Client: A tryptophan stands out at this site, among other aromatic side chains and many acidic ones. The target is an ECF-subfamily RNA polymerase sigma-70 factor from Chitinophaga, and the binder is a 63-residue minibinder.

Target: MHNQQAIKDLFDSICQQDDMAAYQQLFGIMEAPLIAFIKALVGAEEVAEELYSDLFVKIWARRHTLPAAVQPRNYIYTMARNLALDFLKKERHLHSIEFNDIDPLLVQDQSPTPEEQVISKEMIRKIESAINILPARCRLIFKMVKEDGFKYKEVAALLGISVNTVEVQMSIALKKVAASVKFKTLA

Starting binder: MSELEKKYKRFLKYAAKKMEEYYKEPGGSPKDRKLALEAFEFLAKAGKRYMKRREKEEEEEEE

Predicted starting complex, target first:
């Protein structure tokens, strides 16, 4: 599934042609990453699902008044973030936004050498396992960069944290993933 | 009324409230209103799917 260009094409079709099929496709494509993003902010999957629906109500309702978005994906994430923050203000929940509470524990740098090898199914499973054991904030940042294609500055802006914090979290995530796929040559 | 059914109804009320804002905007032609209802129906189906997924997970835990 293409990321930014596919999202832009669907978003433009929604806004310019009232394209209901594109609306439903965009909903499906962004469902998993945006619900995970919102859940990381609000702490509950039920709430994240409700806010995701509200987000898409807003997209449809405002489709003719939205600015010609250079980066529709980033605009949509900003809308999602604002909905999550508005919810937290109303509920006065103390769910910490884990990204503002940066993990003070340093991850030891065990940088392996670069590798050219073909990725096997076993290696993919090791990578997924390493991602799943990352702290929630670290995992979200890693997925936004590596799976969703966000630049560090975009992640920083969306999460309200410094670019340096994004760099530190990415370094931690990359080191843990690299360690998990370090080959032990059973020679 | 079950807990799941309460959550689903709250979800529908929230979605309907947001779509009502749309109908108050200028340019609410009959075509625009039809498309807004289609969007609402699609979102309602998604909410139902979320509720059914959670109900299944609860049944599996109880067994």
């Amino acid at each position: 599934m293409h990321n930014q260009q596919a999202i832009k094409d669907l978003f433009d079709s929604i806004c310019q042609q009232d394209d209901m099929a594109a609306y439903q496709q965009l909903f499906g494509i962004m469902e998993a990453p945006l619900i995970a993003f919102i859940k990381a902010l609000v702490g509950a999957e039920e709430v994240a699902e409700e806010l995701y629906s509200d987000l898409f109500v807003k997209i449809w309702a405002r489709r003719h008044t939205l600015p010609a978005a250079v980066q529709p994906r980033n605009y949509i994430y900003t809308m999602a973030r604002n909905l999550a923050l508005d919810f937290l203000k109303k509920e006065r929940h103390l769910h910490s936004i884990e990204f503002n509470d940066i993990d003070p524990l340093l991850v030891q740098d065990q940088s392996p050498t670069p590798e050219e090898q073909v990725i096997s199914k076993e290696m993919i499973r090791k990578i997924e396992s390493a991602i799943n054991i990352l702290p929630a904030r670290c995992r979200l940042i890693f997925k936004m960069v590596k799976e969703d294609g966000f630049k560090y500055k975009e992640v920083a802006a969306l999460l309200g944290i410094s670019v340096n914090t994004v760099e530190v979290q990415m370094s931690i995530a990359l080191k843990k993933v690299a360690a998990s796929v370090k080959f032990k040559t059973l020679a | 009324m079950s807990e799941l059914e309460k959550k689903y109804k709250r979800f529908l009320k929230y979605a309907a409230k947001k779509m009502e804002e749309y109908y108050k905007e200028p340019g609410g032609s009959p075509k625009d209103r039809k498309l807004a209802l289609e969007a609402f129906e699609f979102l309602a189906k998604a909410g139902k799917r979320y509720m059914k997924r959670r109900e299944k997970e609860e049944e599996e835990e109880e067994e």

Consultant: That tryptophan is the target's W60. All structures and binding effects here are computed from modelled interfaces, not measured. Replaced residues are the binder's, and their partners are the target's unless I say otherwise.

Client: In the first helix, Y14 lies against D54 and hydrogen-bonds to it. What does Y14F do?

Consultant: Predicted binding is essentially unchanged, so the starting design remains the running best. F14 makes no lasting contact, which suggests the hydrogen bond adds little.

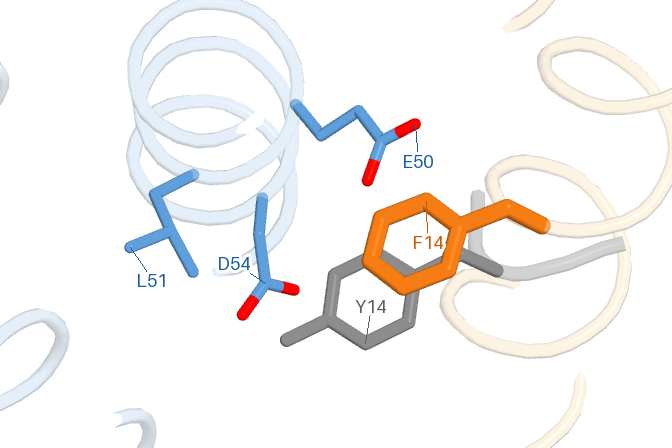
Y14F near target E50, L51 and D54, with the old side chain gray, the new one orange and target residues blue. Only one of the repeated predictions is pictured each time, with dashes for its possible hydrogen bonds; the text goes by what most predictions agree on, which may be fewer bonds.

Client: What about K7N with Y50E? K7 grazes E46, while Y50, in the second helix, hydrogen-bonds to E31 and rests against E31, I35 and E49.

Consultant: This design is predicted to bind much more weakly, with no reliable placement on the target. A glutamate between two target glutamates may be repelled, though the replacements cannot be separated.

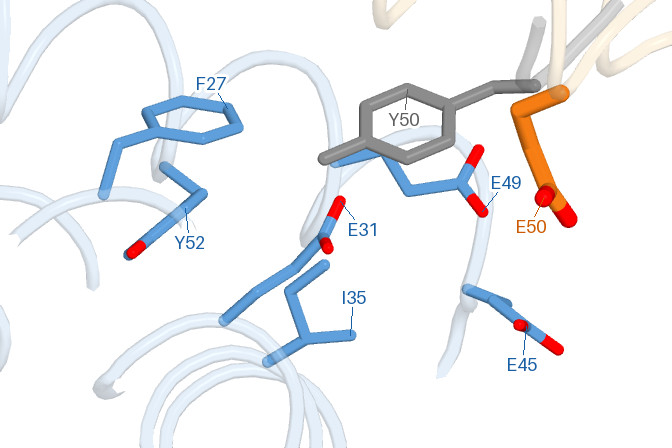
Y50E laid onto the earlier pose, near target E31, I35 and E49.

Client: And Y14H, E38K, L43Y and Y50R? Besides the tyrosine contacts just described, E38 touches M20, and L43 meets F27 and V57.

Consultant: Together they are predicted to impair binding severely. The model settles on no convincing pose, so contacts cannot reveal the cause.

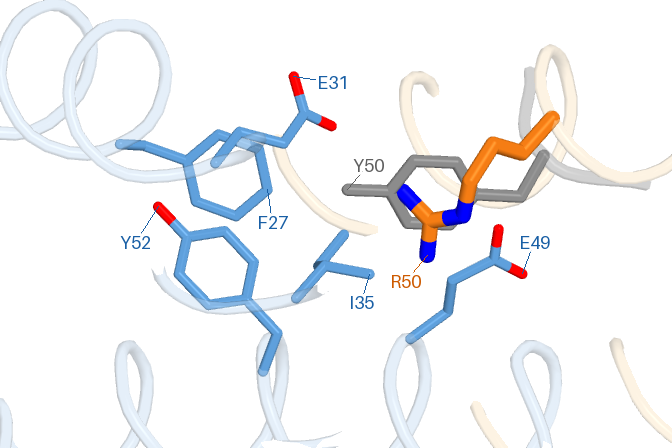
Y50R laid onto the earlier pose, near target E31, I35 and E49.

Client: Take Y14F, A39M, Y50R and R54K. Both tyrosines are still in place, A39 sits against M20, Y23 and W60, and R54 touches E46 and pairs with E49.

Consultant: This design is predicted to bind more tightly and becomes the running best, carrying all four forward. F14 lies against E50 and D54, and M39 extends the alanine's contacts to V57. R50 forms salt bridges with E31 and E49, while K54 pairs with E49 and touches E45. Fuller hydrophobic packing and complementary charge are plausible reasons, but no single replacement can take the credit.

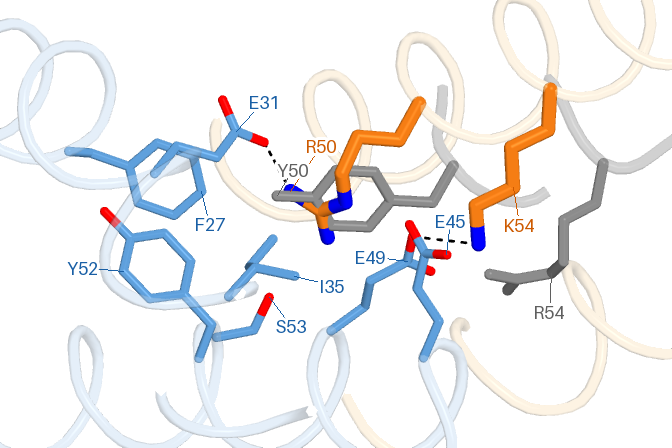
Y50R and R54K near target E31, I35, E45 and E49.

Client: A44, in the second helix, has no regular contact with the target. How does A44I fare?

Consultant: It is predicted to improve binding greatly and joins the running best. I44 also stays clear of the target, although binder F42 gains contact with Y23. The contacts hardly explain so large an effect; perhaps isoleucine steadies the binder's own helices.

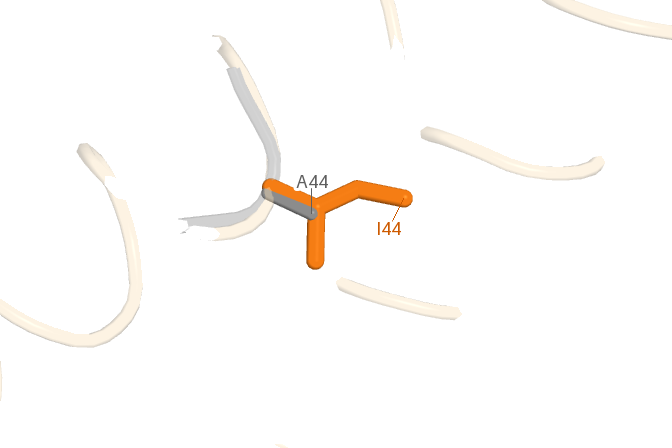
A44I, with no target residue close enough to draw.

Client: What of F11Q with D32E? F11 rests on E50 and S53, and D32 sits near the like-charged D18.

Consultant: The pair is predicted to bind more weakly. E32 forms a salt bridge with R63, but Q11 only brushes E46, E49 and E50. Losing the ring's broad packing surface may outweigh the bridge.

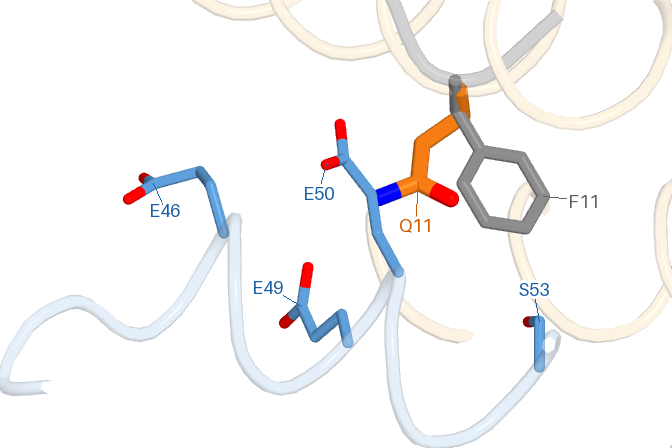
F11Q near target E46, E49, E50 and S53.

Client: L35 leans on W60. What happens with L35F?

Consultant: The replacement is predicted to impair binding, so leucine stays. F35 touches D18 as well as W60, but binder M39 loses M20. The bulkier ring may disturb the neighbouring packing.

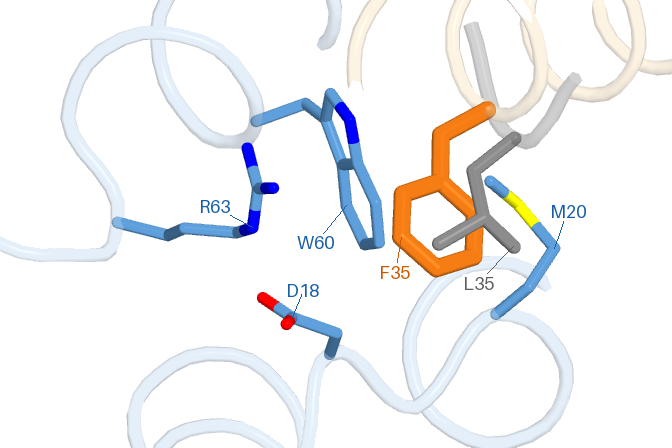
L35F near target D18, M20, W60 and R63.

Client: F14 currently lies against E50 and D54. And F14L?

Consultant: That design is predicted to bind far more weakly. L14 holds no persistent contact, so leucine may lack the reach of a ring. This is tentative, since F14 also lacked contacts in the Y14F design without a predicted penalty.

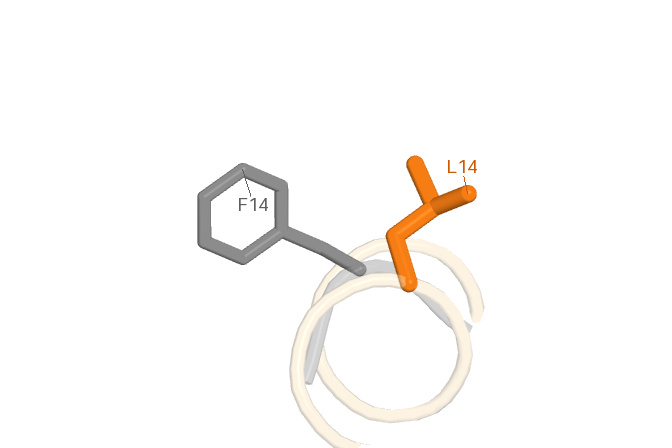
F14L with the old binder laid onto the new pose and no target residue close enough to draw.

Client: What does D32E do alone, given that D32 is near D18?

Consultant: Predicted binding stays about level, and the running best keeps D32. E32 pairs with R63 but remains near D18, so attraction and repulsion may offset each other. This points to F11Q as the likelier cost in the earlier pair.

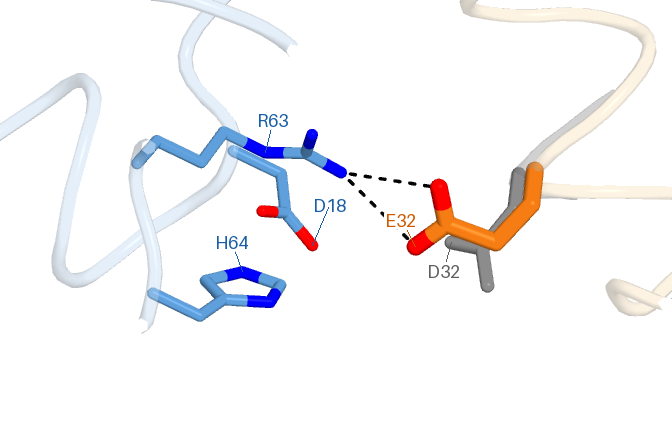
D32E near target D18, R63 and H64.

Client: Consider R10I, F14W, Y22W and M39R. R10 pairs with E50, F14 meets E50 and D54, Y22 covers W60 and A61, and M39 touches M20, Y23, V57 and W60.

Consultant: The combination is predicted to impair binding sharply. W14 hydrogen-bonds to D54 and touches E50 and S53, but I10 cannot keep the salt bridge, and W22 loses hold of the target. R39 gives up M20 and puts a charge among largely nonpolar residues. Any of these losses could contribute.

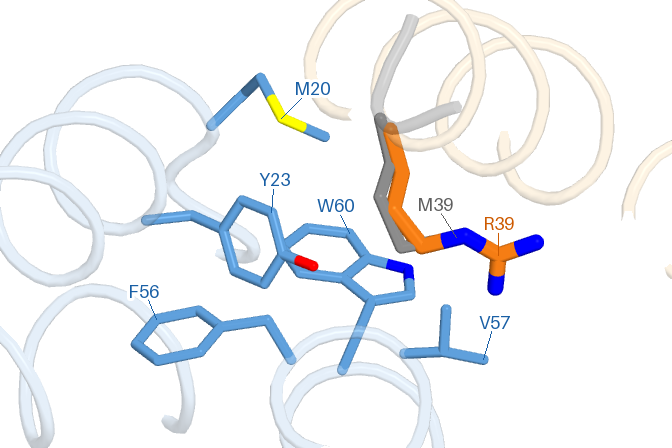
M39R near target M20, Y23, V57 and W60.

Client: How about R10E, L35Q, F42M and L43M? R10 pairs with E50, L35 touches W60, F42 lies across Y23, Q24 and F27, and L43 meets F27.

Consultant: Much weaker binding is predicted, and the binder's position becomes uncertain. E10 would face another acid, while Q35 and M42 would give up a hydrophobic side chain and a ring beside the target's aromatics. Their individual shares are unknown.

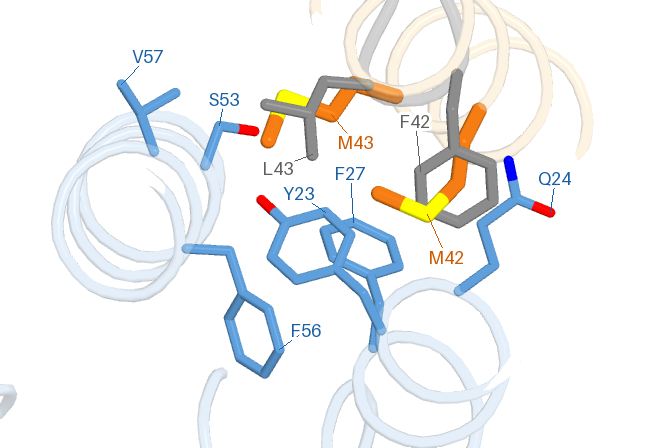
L43M and F42M near target Y23, Q24 and F27.

Client: And L35Y with A46Q, where L35 rests on W60 and A46 on F27?

Consultant: This design is predicted to bind more weakly. Y35 touches D18 and W60, Q46 keeps F27, and binder R49 gains a salt bridge with E31. However, binder M39 loses M20, and binder R50 loses I35. The M20 loss echoes L35F, suggesting a ring fits poorly here, though A46Q may matter too.

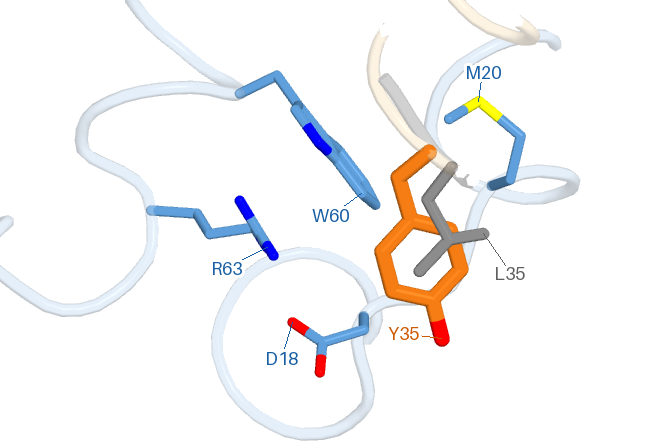
L35Y near target D18, M20, W60 and R63.

Client: What about L43A with R53H? L43 touches F27, and R53 has no consistent partner.

Consultant: They are predicted to impair binding heavily, leaving no dependable pose. Alanine could leave a gap beside F27, but an effect of R53H cannot be excluded.

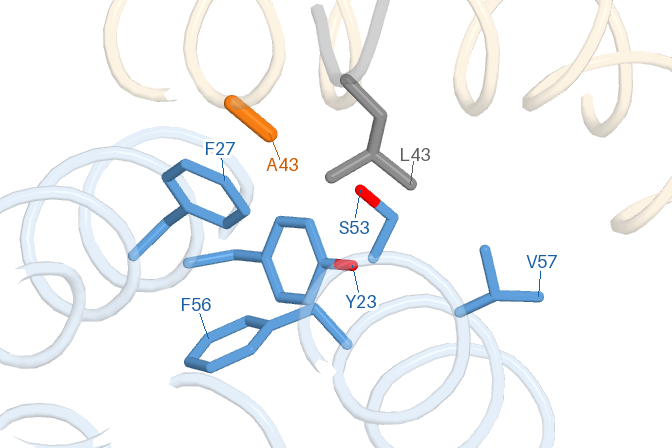
L43A near target Y23, F27 and V57.

Client: Neither A15 nor K45 keeps in touch with the target. What do A15L and K45E do?

Consultant: The design is predicted to bind more tightly, and both enter the running best. L15 just grazes S53, binder E45 has no steady partner, and binder R50 adds packing against E31. These small shifts leave the gain largely unexplained; better packing or charge balance within the binder is possible.

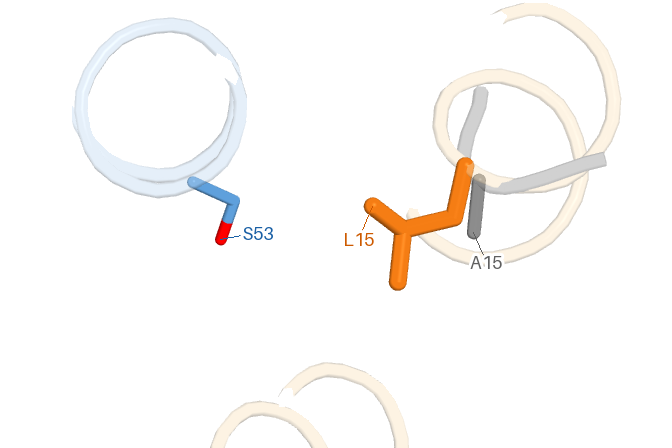
A15L near target S53.

Client: Take L15F, K18R, Y22A and L43Y. L15 grazes S53, K18 pairs with D54 near the like-charged K58, Y22 covers W60 and A61, and L43 meets F27.

Consultant: This design is predicted to bind far more weakly, with no trustworthy pose. Removing the ring at binder position 22 while adding rings at 15 and 43 could spoil the fit, but no replacement is isolated.

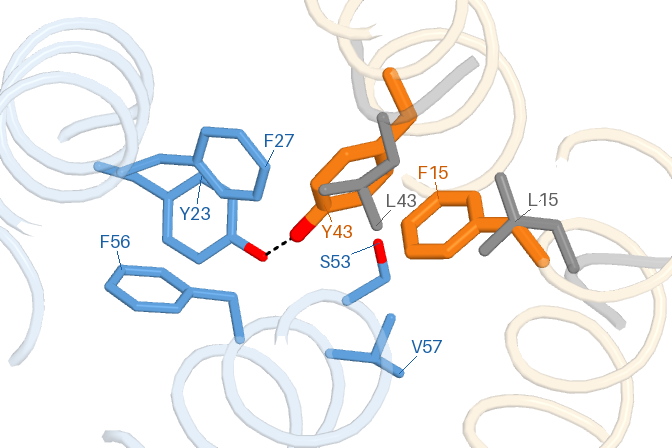
L43Y and L15F, with target Y23, F27, S53 and V57.

Client: Which design is best overall?

Consultant: The one carrying Y14F, A15L, A39M, A44I, K45E, Y50R and R54K. It is predicted to bind much more tightly than the start, with a confidently modelled interface.

Final binder: MSELEKKYKRFLKFLAKKMEEYYKEPGGSPKDRKLALEMFEFLIEAGKRRMKRKEKEEEEEEE

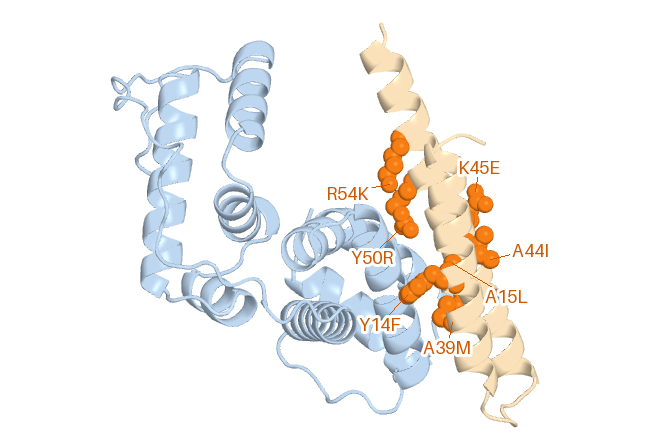
The final complex, with the target pale blue, the binder pale orange and side chains that differ from the start as orange spheres.

Client: So what does this target want?

Consultant: The predictions favor hydrophobic coverage of target M20, Y23, F27, V57 and W60, supplied by binder Y22, L35, M39, F40, F42, L43 and A46. Rings at binder positions 11 and 14 lie along target E50, S53 and D54. Positive side chains meet the target's acids: binder R10 pairs with E50, K18 with D54, R50 with E31 and E49, and K54 with E45 and E49. Isoleucine at binder position 44 is favored even without touching the target.

The clearest things to avoid are leucine at binder position 14 and a ring at 35. With less certainty, because they appear only in combinations, the predictions also disfavor glutamine at 11, acids at 10 or 50, arginine at 39 and replacing Y22 or L43.